# Antibody Substitutions Against a DUF397 Domain: Questions and Worked Answers

The target is a bacterial DUF397 domain-containing protein, possibly one domain of a longer chain.

Target sequence: MADHKHNHSADEVKTATIAETDNFMIWTAEDGEGETTYNLELGNVTLHFFKEEWDEFLKLVRSIKK

Starting antibody Fv, heavy chain (HC) and light chain (LC), each numbered sequentially from its first residue: VH: QVQLQESGPGLVKPSETLSLTCTVSGGAKMRRNMYFGWIRQPPGKGLEWIGSIQVGGSTYYNPSLKSRVTISVDTSKNQFSLKMNSMTAADTAVYYCARILIEIFLGSGGLISQYFAYWGQGTLVTVSS VL: QSALTQPPSVSGAPGQRVAISCTGSSANIGSGIVIHWYQQLPRTAPKLLIYGGIFRASGVPDRFSGSQSGTSASLVITGLQPEDEADYFCQSFDSSTGRFVFGTGTKVTVL

Every structure and every binding outcome below is computed; nothing here has been measured.

## 1. HC L101V/F105V

Problem: Both positions lie in CDR-H3. In the starting design, the first baseline, HC L101 rests against target N44 and HC F105 against target H48. The variant L101V/F105V puts a smaller valine at each. What happens to predicted affinity?

Solution: Predicted affinity is lower, so the baseline stays. The model does not place either valine reliably, so no new contacts can be read. One plausible reason is lost nonpolar bulk, including the aromatic ring beside H48, but the pair does not show which substitution matters more.

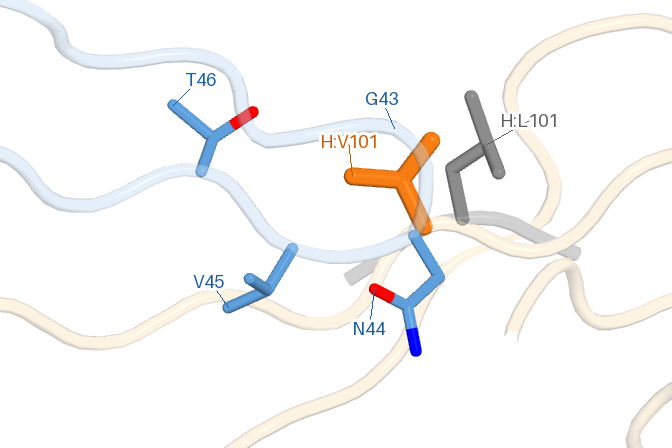
Close-up of HC L101V/F105V, with the old side chains in gray, the new ones in orange and target residues G43, N44, V45 and T46 in blue. Only one of the repeated predictions is pictured each time, with dashes for its possible hydrogen bonds; the text follows the consensus of the predictions, so the two can differ.

## 2. HC F105L/G107S

Problem: F105 is tested again, now as leucine, which is nonpolar but not aromatic. With it comes G107S, also in CDR-H3, where the glycine makes only slight contact with target H48, F50 and E53. Does this variant compare well with the baseline?

Solution: The pair is predicted to weaken binding, and the baseline is kept. Again the model gives no dependable position for the new side chains. Losing the aromatic ring next to H48 may contribute, though the added serine could be just as responsible.

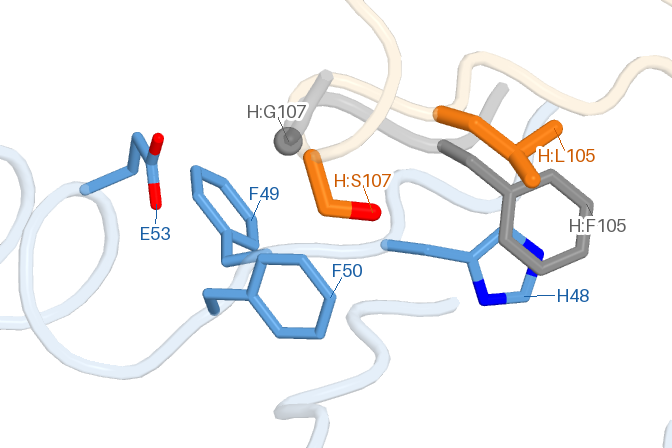
Close-up of HC F105L/G107S with target residues H48, F49, F50 and E53.

## 3. HC N33Y

Problem: HC N33 sits in CDR-H1, at the edge of the interface, with only a light touch on target N44. The substitution N33Y replaces a small polar side chain with a large aromatic one. Does the extra surface help?

Solution: No gain is predicted: affinity comes out lower, and N33 remains. The tyrosine is not placed with any certainty, so the contacts cannot explain the result. Its much greater size may be hard to accommodate here.

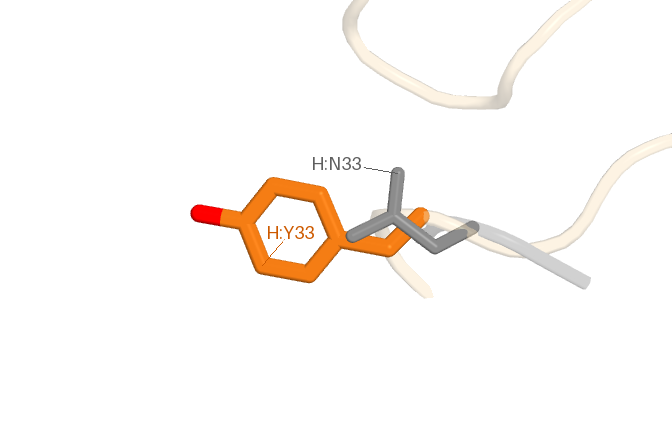
Close-up of HC N33Y, where no target residue is close enough to be drawn.

## 4. HC L106I

Problem: HC L106, in CDR-H3, pairs backbone to backbone with target H48 while its side chain lies against target F49. L106I keeps the size and the nonpolar character and changes only the branching. Can so small a substitution matter?

Solution: It is predicted to strengthen binding, and I106 joins the baseline. The backbone pairing with H48 survives, and the side chain now meets H48 and E53 as well as F49. The likely reason is this broader nonpolar contact.

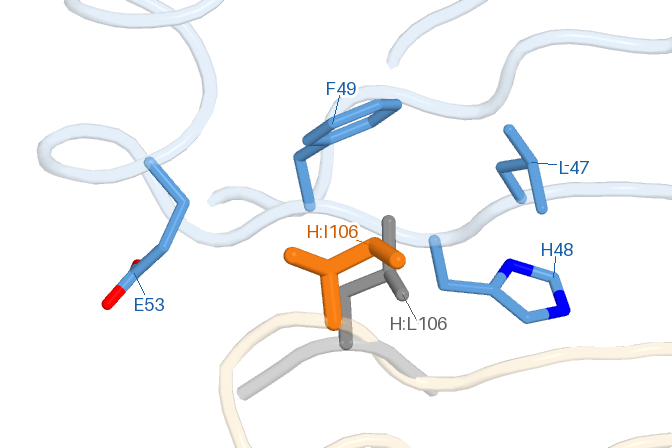
Close-up of HC L106I with target residues L47, H48, F49 and E53.

## 5. HC I104T/I106M

Problem: In the baseline, HC I104 (CDR-H3) nestles against target V45 and L47 and pairs through its backbone with T46 and H48. HC I106 contacts H48, F49 and E53 and also has a backbone bond to H48. The variant makes the first position polar and the second longer and more flexible. How does it fare?

Solution: Predicted affinity drops, and neither substitution is carried forward. All the backbone hydrogen bonds persist, but T104 no longer packs against V45 and L47. M106 reaches L47 and F49 while giving up H48 and E53, and HC F105 picks up F50. Lost nonpolar contact at 104 is a reasonable suspect, although the two effects cannot be separated.

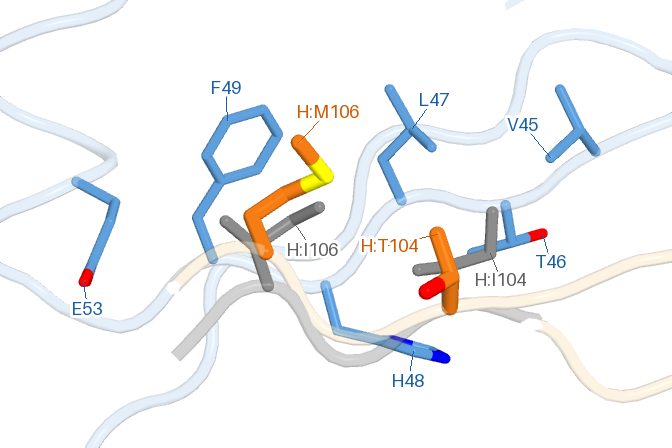
Close-up of HC I104T/I106M with target residues V45, T46, L47, H48, F49 and E53.

## 6. HC L101F/F105A

Problem: This variant enlarges one CDR-H3 position and shrinks another. L101, beside target N44, becomes phenylalanine; F105, against target H48, becomes alanine. Does bulk at one site make up for its loss at the other?

Solution: Not according to the prediction, which puts affinity much lower. The baseline is unchanged. Neither new side chain is positioned reliably, so there are no contacts to compare. Alanine removes nearly all the nonpolar surface that faced H48, which may be part of the cause, but the phenylalanine could also contribute.

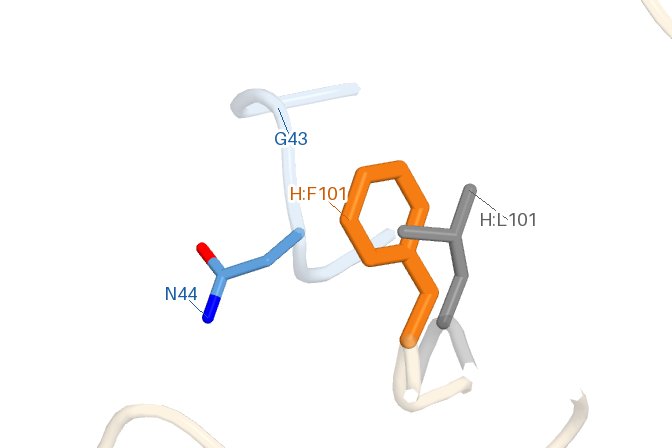
Close-up of HC L101F/F105A with target residues G43 and N44.

## 7. HC I106T

Problem: Return to HC position 106, where the baseline isoleucine touches target H48, F49 and E53 and its backbone bonds to H48. I106T has a similar branched shape but adds a hydroxyl group. Is a polar group useful here?

Solution: The variant is predicted to weaken binding, so I106 stays. Threonine does gain a side-chain hydrogen bond to the backbone of H48, and the backbone pairing holds. Yet of the side-chain packing, only that with F49 remains. The nonpolar contact it gives up seems to be worth more than the new hydrogen bond.

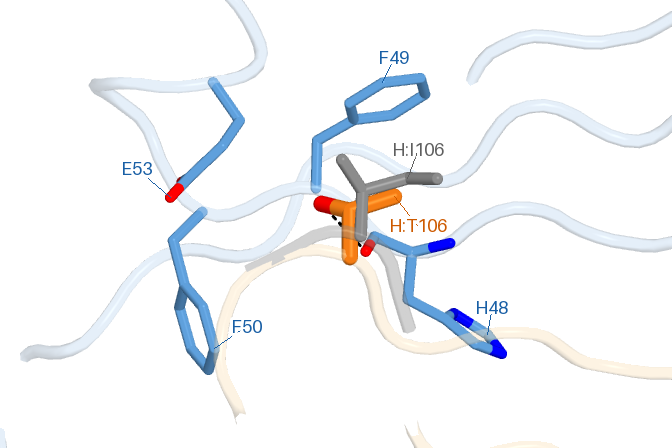
Close-up of HC I106T with target residues H48, F49, F50 and E53.

## 8. HC M34E/LC I54K

Problem: One substitution falls in each chain. HC M34 (CDR-H1) grazes target N44, and LC I54 (CDR-L2) has slight contact with target V13. The variant M34E/I54K brings in a negative charge on HC and a positive one on LC. What do the charges do?

Solution: Predicted affinity is higher, and both substitutions enter the baseline. E34 still only grazes N44. K54 now packs against V13 and forms a salt bridge with target D31, a sensible match of opposite charges. That makes K54 the easier half to rationalize, but the pair was not split, so credit stays shared.

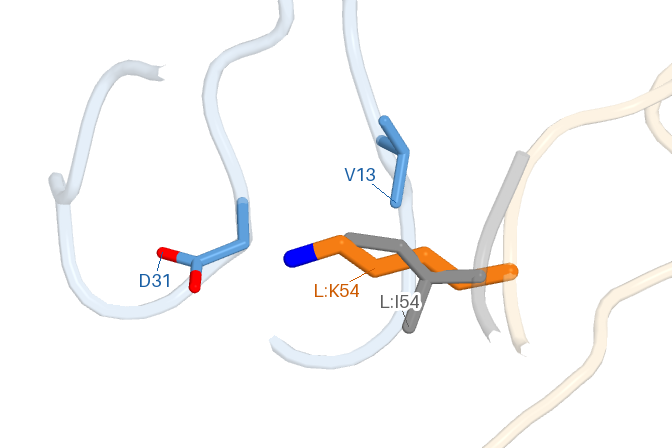
Close-up of LC I54K with target residues V13 and D31.

## 9. HC R31G

Problem: HC R31 is in CDR-H1 and has no lasting contact with the target. R31G removes its long, charged side chain altogether. Should a residue that touches nothing matter?

Solution: Here it does: the substitution is predicted to strengthen binding, and G31 becomes part of the baseline. Glycine makes no lasting contact either, though the modelled pose of the antibody shifts. The contacts do not explain the gain.

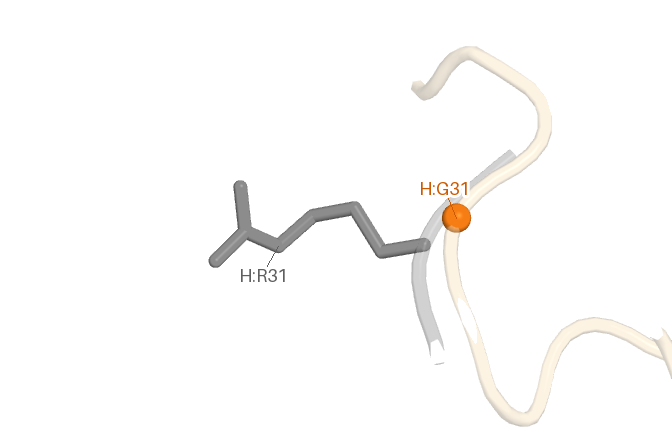
Close-up of HC R31G, where no target residue is close enough to be drawn.

## 10. HC E103L

Problem: HC E103, in CDR-H3, hydrogen-bonds to target H48 and also packs against it. E103L exchanges this charged residue for a nonpolar one. Is the trade favorable?

Solution: On its own, no; predicted affinity is lower and E103 is retained. L103 turns to target T46, the contacts with H48 disappear, and the pose shifts. The salt bridge from LC K54 to D31 is lost too. Fewer polar and charged interactions may account for the drop.

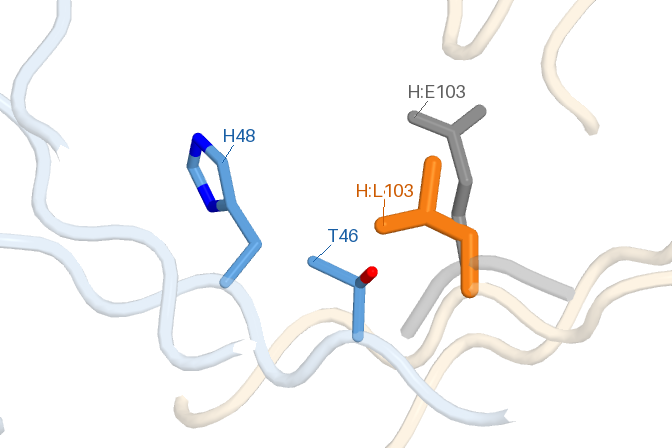
Close-up of HC E103L with target residues T46 and H48.

## 11. HC L101V

Problem: L101V appeared earlier alongside a second substitution. Now it stands alone on the improved baseline, where HC L101 packs against target N44. Does the smaller side chain do better by itself?

Solution: It is predicted to weaken binding substantially, and L101 stays. V101 keeps N44 and even adds V45, while LC Y51 gains a hydrogen bond to target E41. Against that, HC I104 loses its packing on V45, and the pose moves. The loss at I104 may contribute, but the contacts do not account for so large a drop.

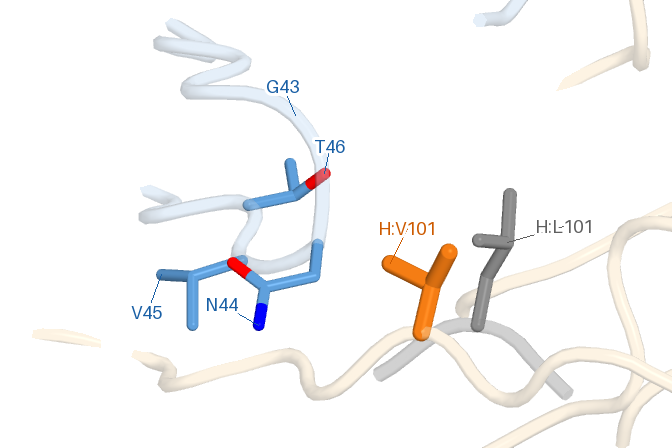
Close-up of HC L101V with target residues G43, N44, V45 and T46.

## 12. HC E103L/S108L/Q114M

Problem: E103L returns with two more CDR-H3 substitutions. E103 still bonds to and packs against target H48, while S108 and Q114 have no lasting target contact. All three become nonpolar. Does the company change the result?

Solution: It does: this variant has higher predicted affinity and becomes the baseline. L103 packs on T46, L108 reaches target F50, and HC E34 now packs on N44. M114 touches nothing lasting, and the K54–D31 salt bridge is again absent. Since E103L alone was unfavorable, the benefit depends on one or both of its partners; the new nonpolar contact between L108 and F50 is a plausible source.

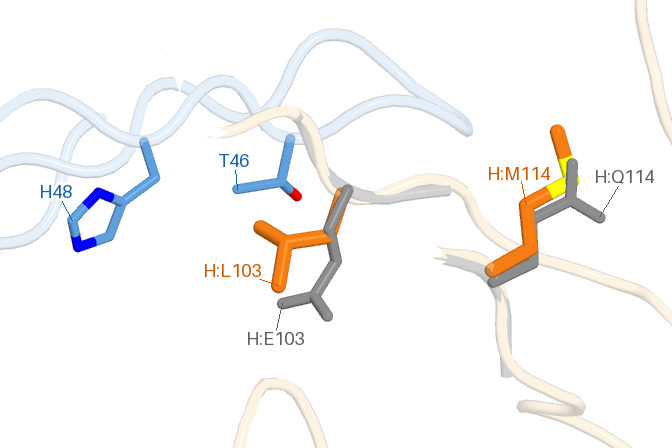
Close-up of HC E103L/Q114M from this variant with target residues T46 and H48.

## 13. LC R56Y

Problem: LC R56, in CDR-L2, forms a salt bridge with target E12. R56Y replaces the positive charge with an aromatic ring. What does losing the salt bridge cost?

Solution: Almost nothing, by this prediction: affinity is about the same, and the baseline keeps R56. Y56 only brushes V13. The salt bridge may therefore add little on balance.

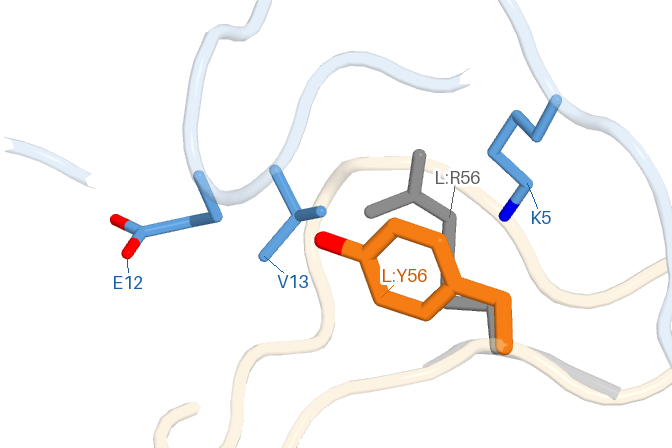
Close-up of LC R56Y with target residues K5, E12 and V13.

## 14. HC L108I

Problem: HC L108 in CDR-H3 packs on target F50. L108I preserves its size and nonpolar character, altering only the branching. Is isoleucine an equivalent choice?

Solution: Far from it; predicted affinity is much lower, and L108 remains. I108 still packs on F50, but HC E34 loses its contact with N44. That one loss hardly explains the size of the effect, though side-chain shape evidently matters in the model.

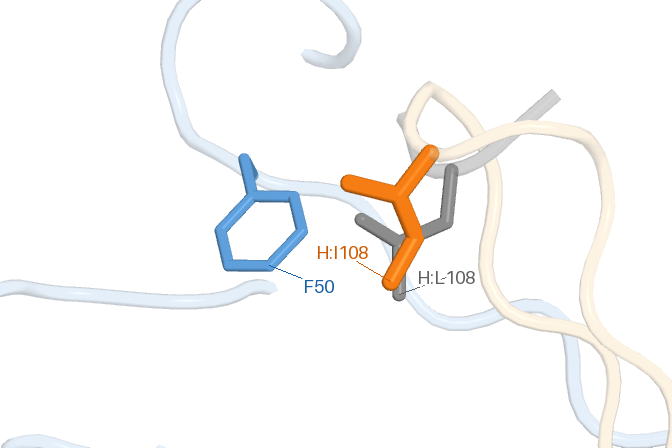
Close-up of HC L108I with target residue F50.

## 15. HC R99Y/F105G

Problem: Both positions are in CDR-H3. R99 makes slight contact with target N44, and F105 packs on target H48. The variant places an aromatic ring at the first and removes the side chain from the second. What follows?

Solution: Binding is predicted to weaken greatly, and the baseline stands. Neither new residue is placed reliably. Losing all of the phenylalanine side chain is a likely contributor, but R99Y was never tested alone.

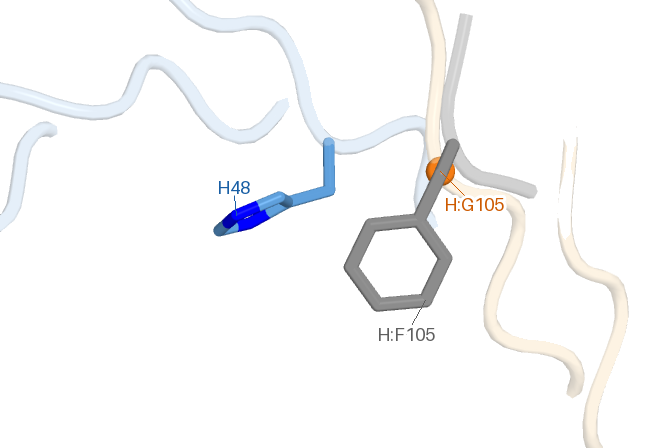
Close-up of HC F105G with target residue H48.

## The best design

The best design is the baseline set by HC E103L/S108L/Q114M, which also carries HC R31G, M34E and L106I and LC I54K. Its predicted affinity is much higher than that of the starting antibody.

Best antibody Fv, HC and LC: VH: QVQLQESGPGLVKPSETLSLTCTVSGGAKMGRNEYFGWIRQPPGKGLEWIGSIQVGGSTYYNPSLKSRVTISVDTSKNQFSLKMNSMTAADTAVYYCARILILIFIGLGGLISMYFAYWGQGTLVTVSS VL: QSALTQPPSVSGAPGQRVAISCTGSSANIGSGIVIHWYQQLPRTAPKLLIYGGKFRASGVPDRFSGSQSGTSASLVITGLQPEDEADYFCQSFDSSTGRFVFGTGTKVTVL

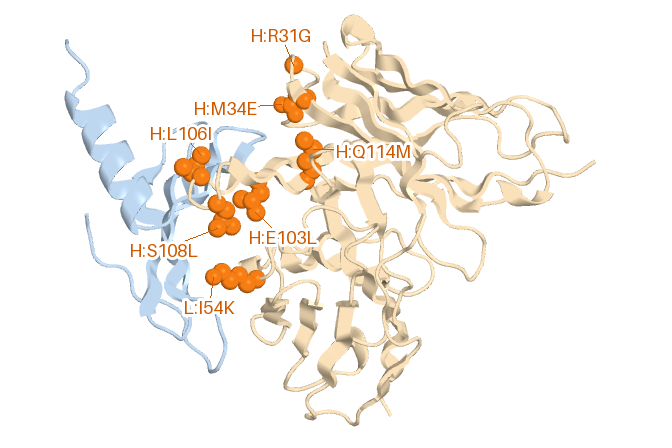
The whole final complex, with the target in pale blue, the binder in pale orange and the side chains that differ from the start as orange spheres.

## What this target wants from a binder

The predictions favor a mostly nonpolar CDR-H3 lying along the target strand from N44 to F50, held by backbone hydrogen bonds from HC I102, I104 and I106.

At HC 106, isoleucine is favored over leucine and threonine; methionine also fared poorly, but only alongside I104T. HC 104 probably needs a nonpolar side chain for V45 and L47, with the same caveat. HC 101 favors leucine: valine alone was much worse, and phenylalanine failed only in a pair. HC 105 appears to want an aromatic residue against H48, since every variant lacking one lost predicted affinity, though each carried a second substitution. HC 108 favors leucine over isoleucine beside F50. Leucine at HC 103 pays off only in the company of L108 and M114.

In CDR-H1, avoid tyrosine at HC 33; glycine at HC 31 is favored for reasons the contacts do not show. In CDR-L2, LC F55 covers target W27, A29 and H48 and was never varied. Lysine at LC 54 suits an acidic neighborhood, although its salt bridge is gone in the best design. LC 56 tolerates arginine or tyrosine. Avoid adding negative charge near target E12, where LC D62 already sits close with the same charge.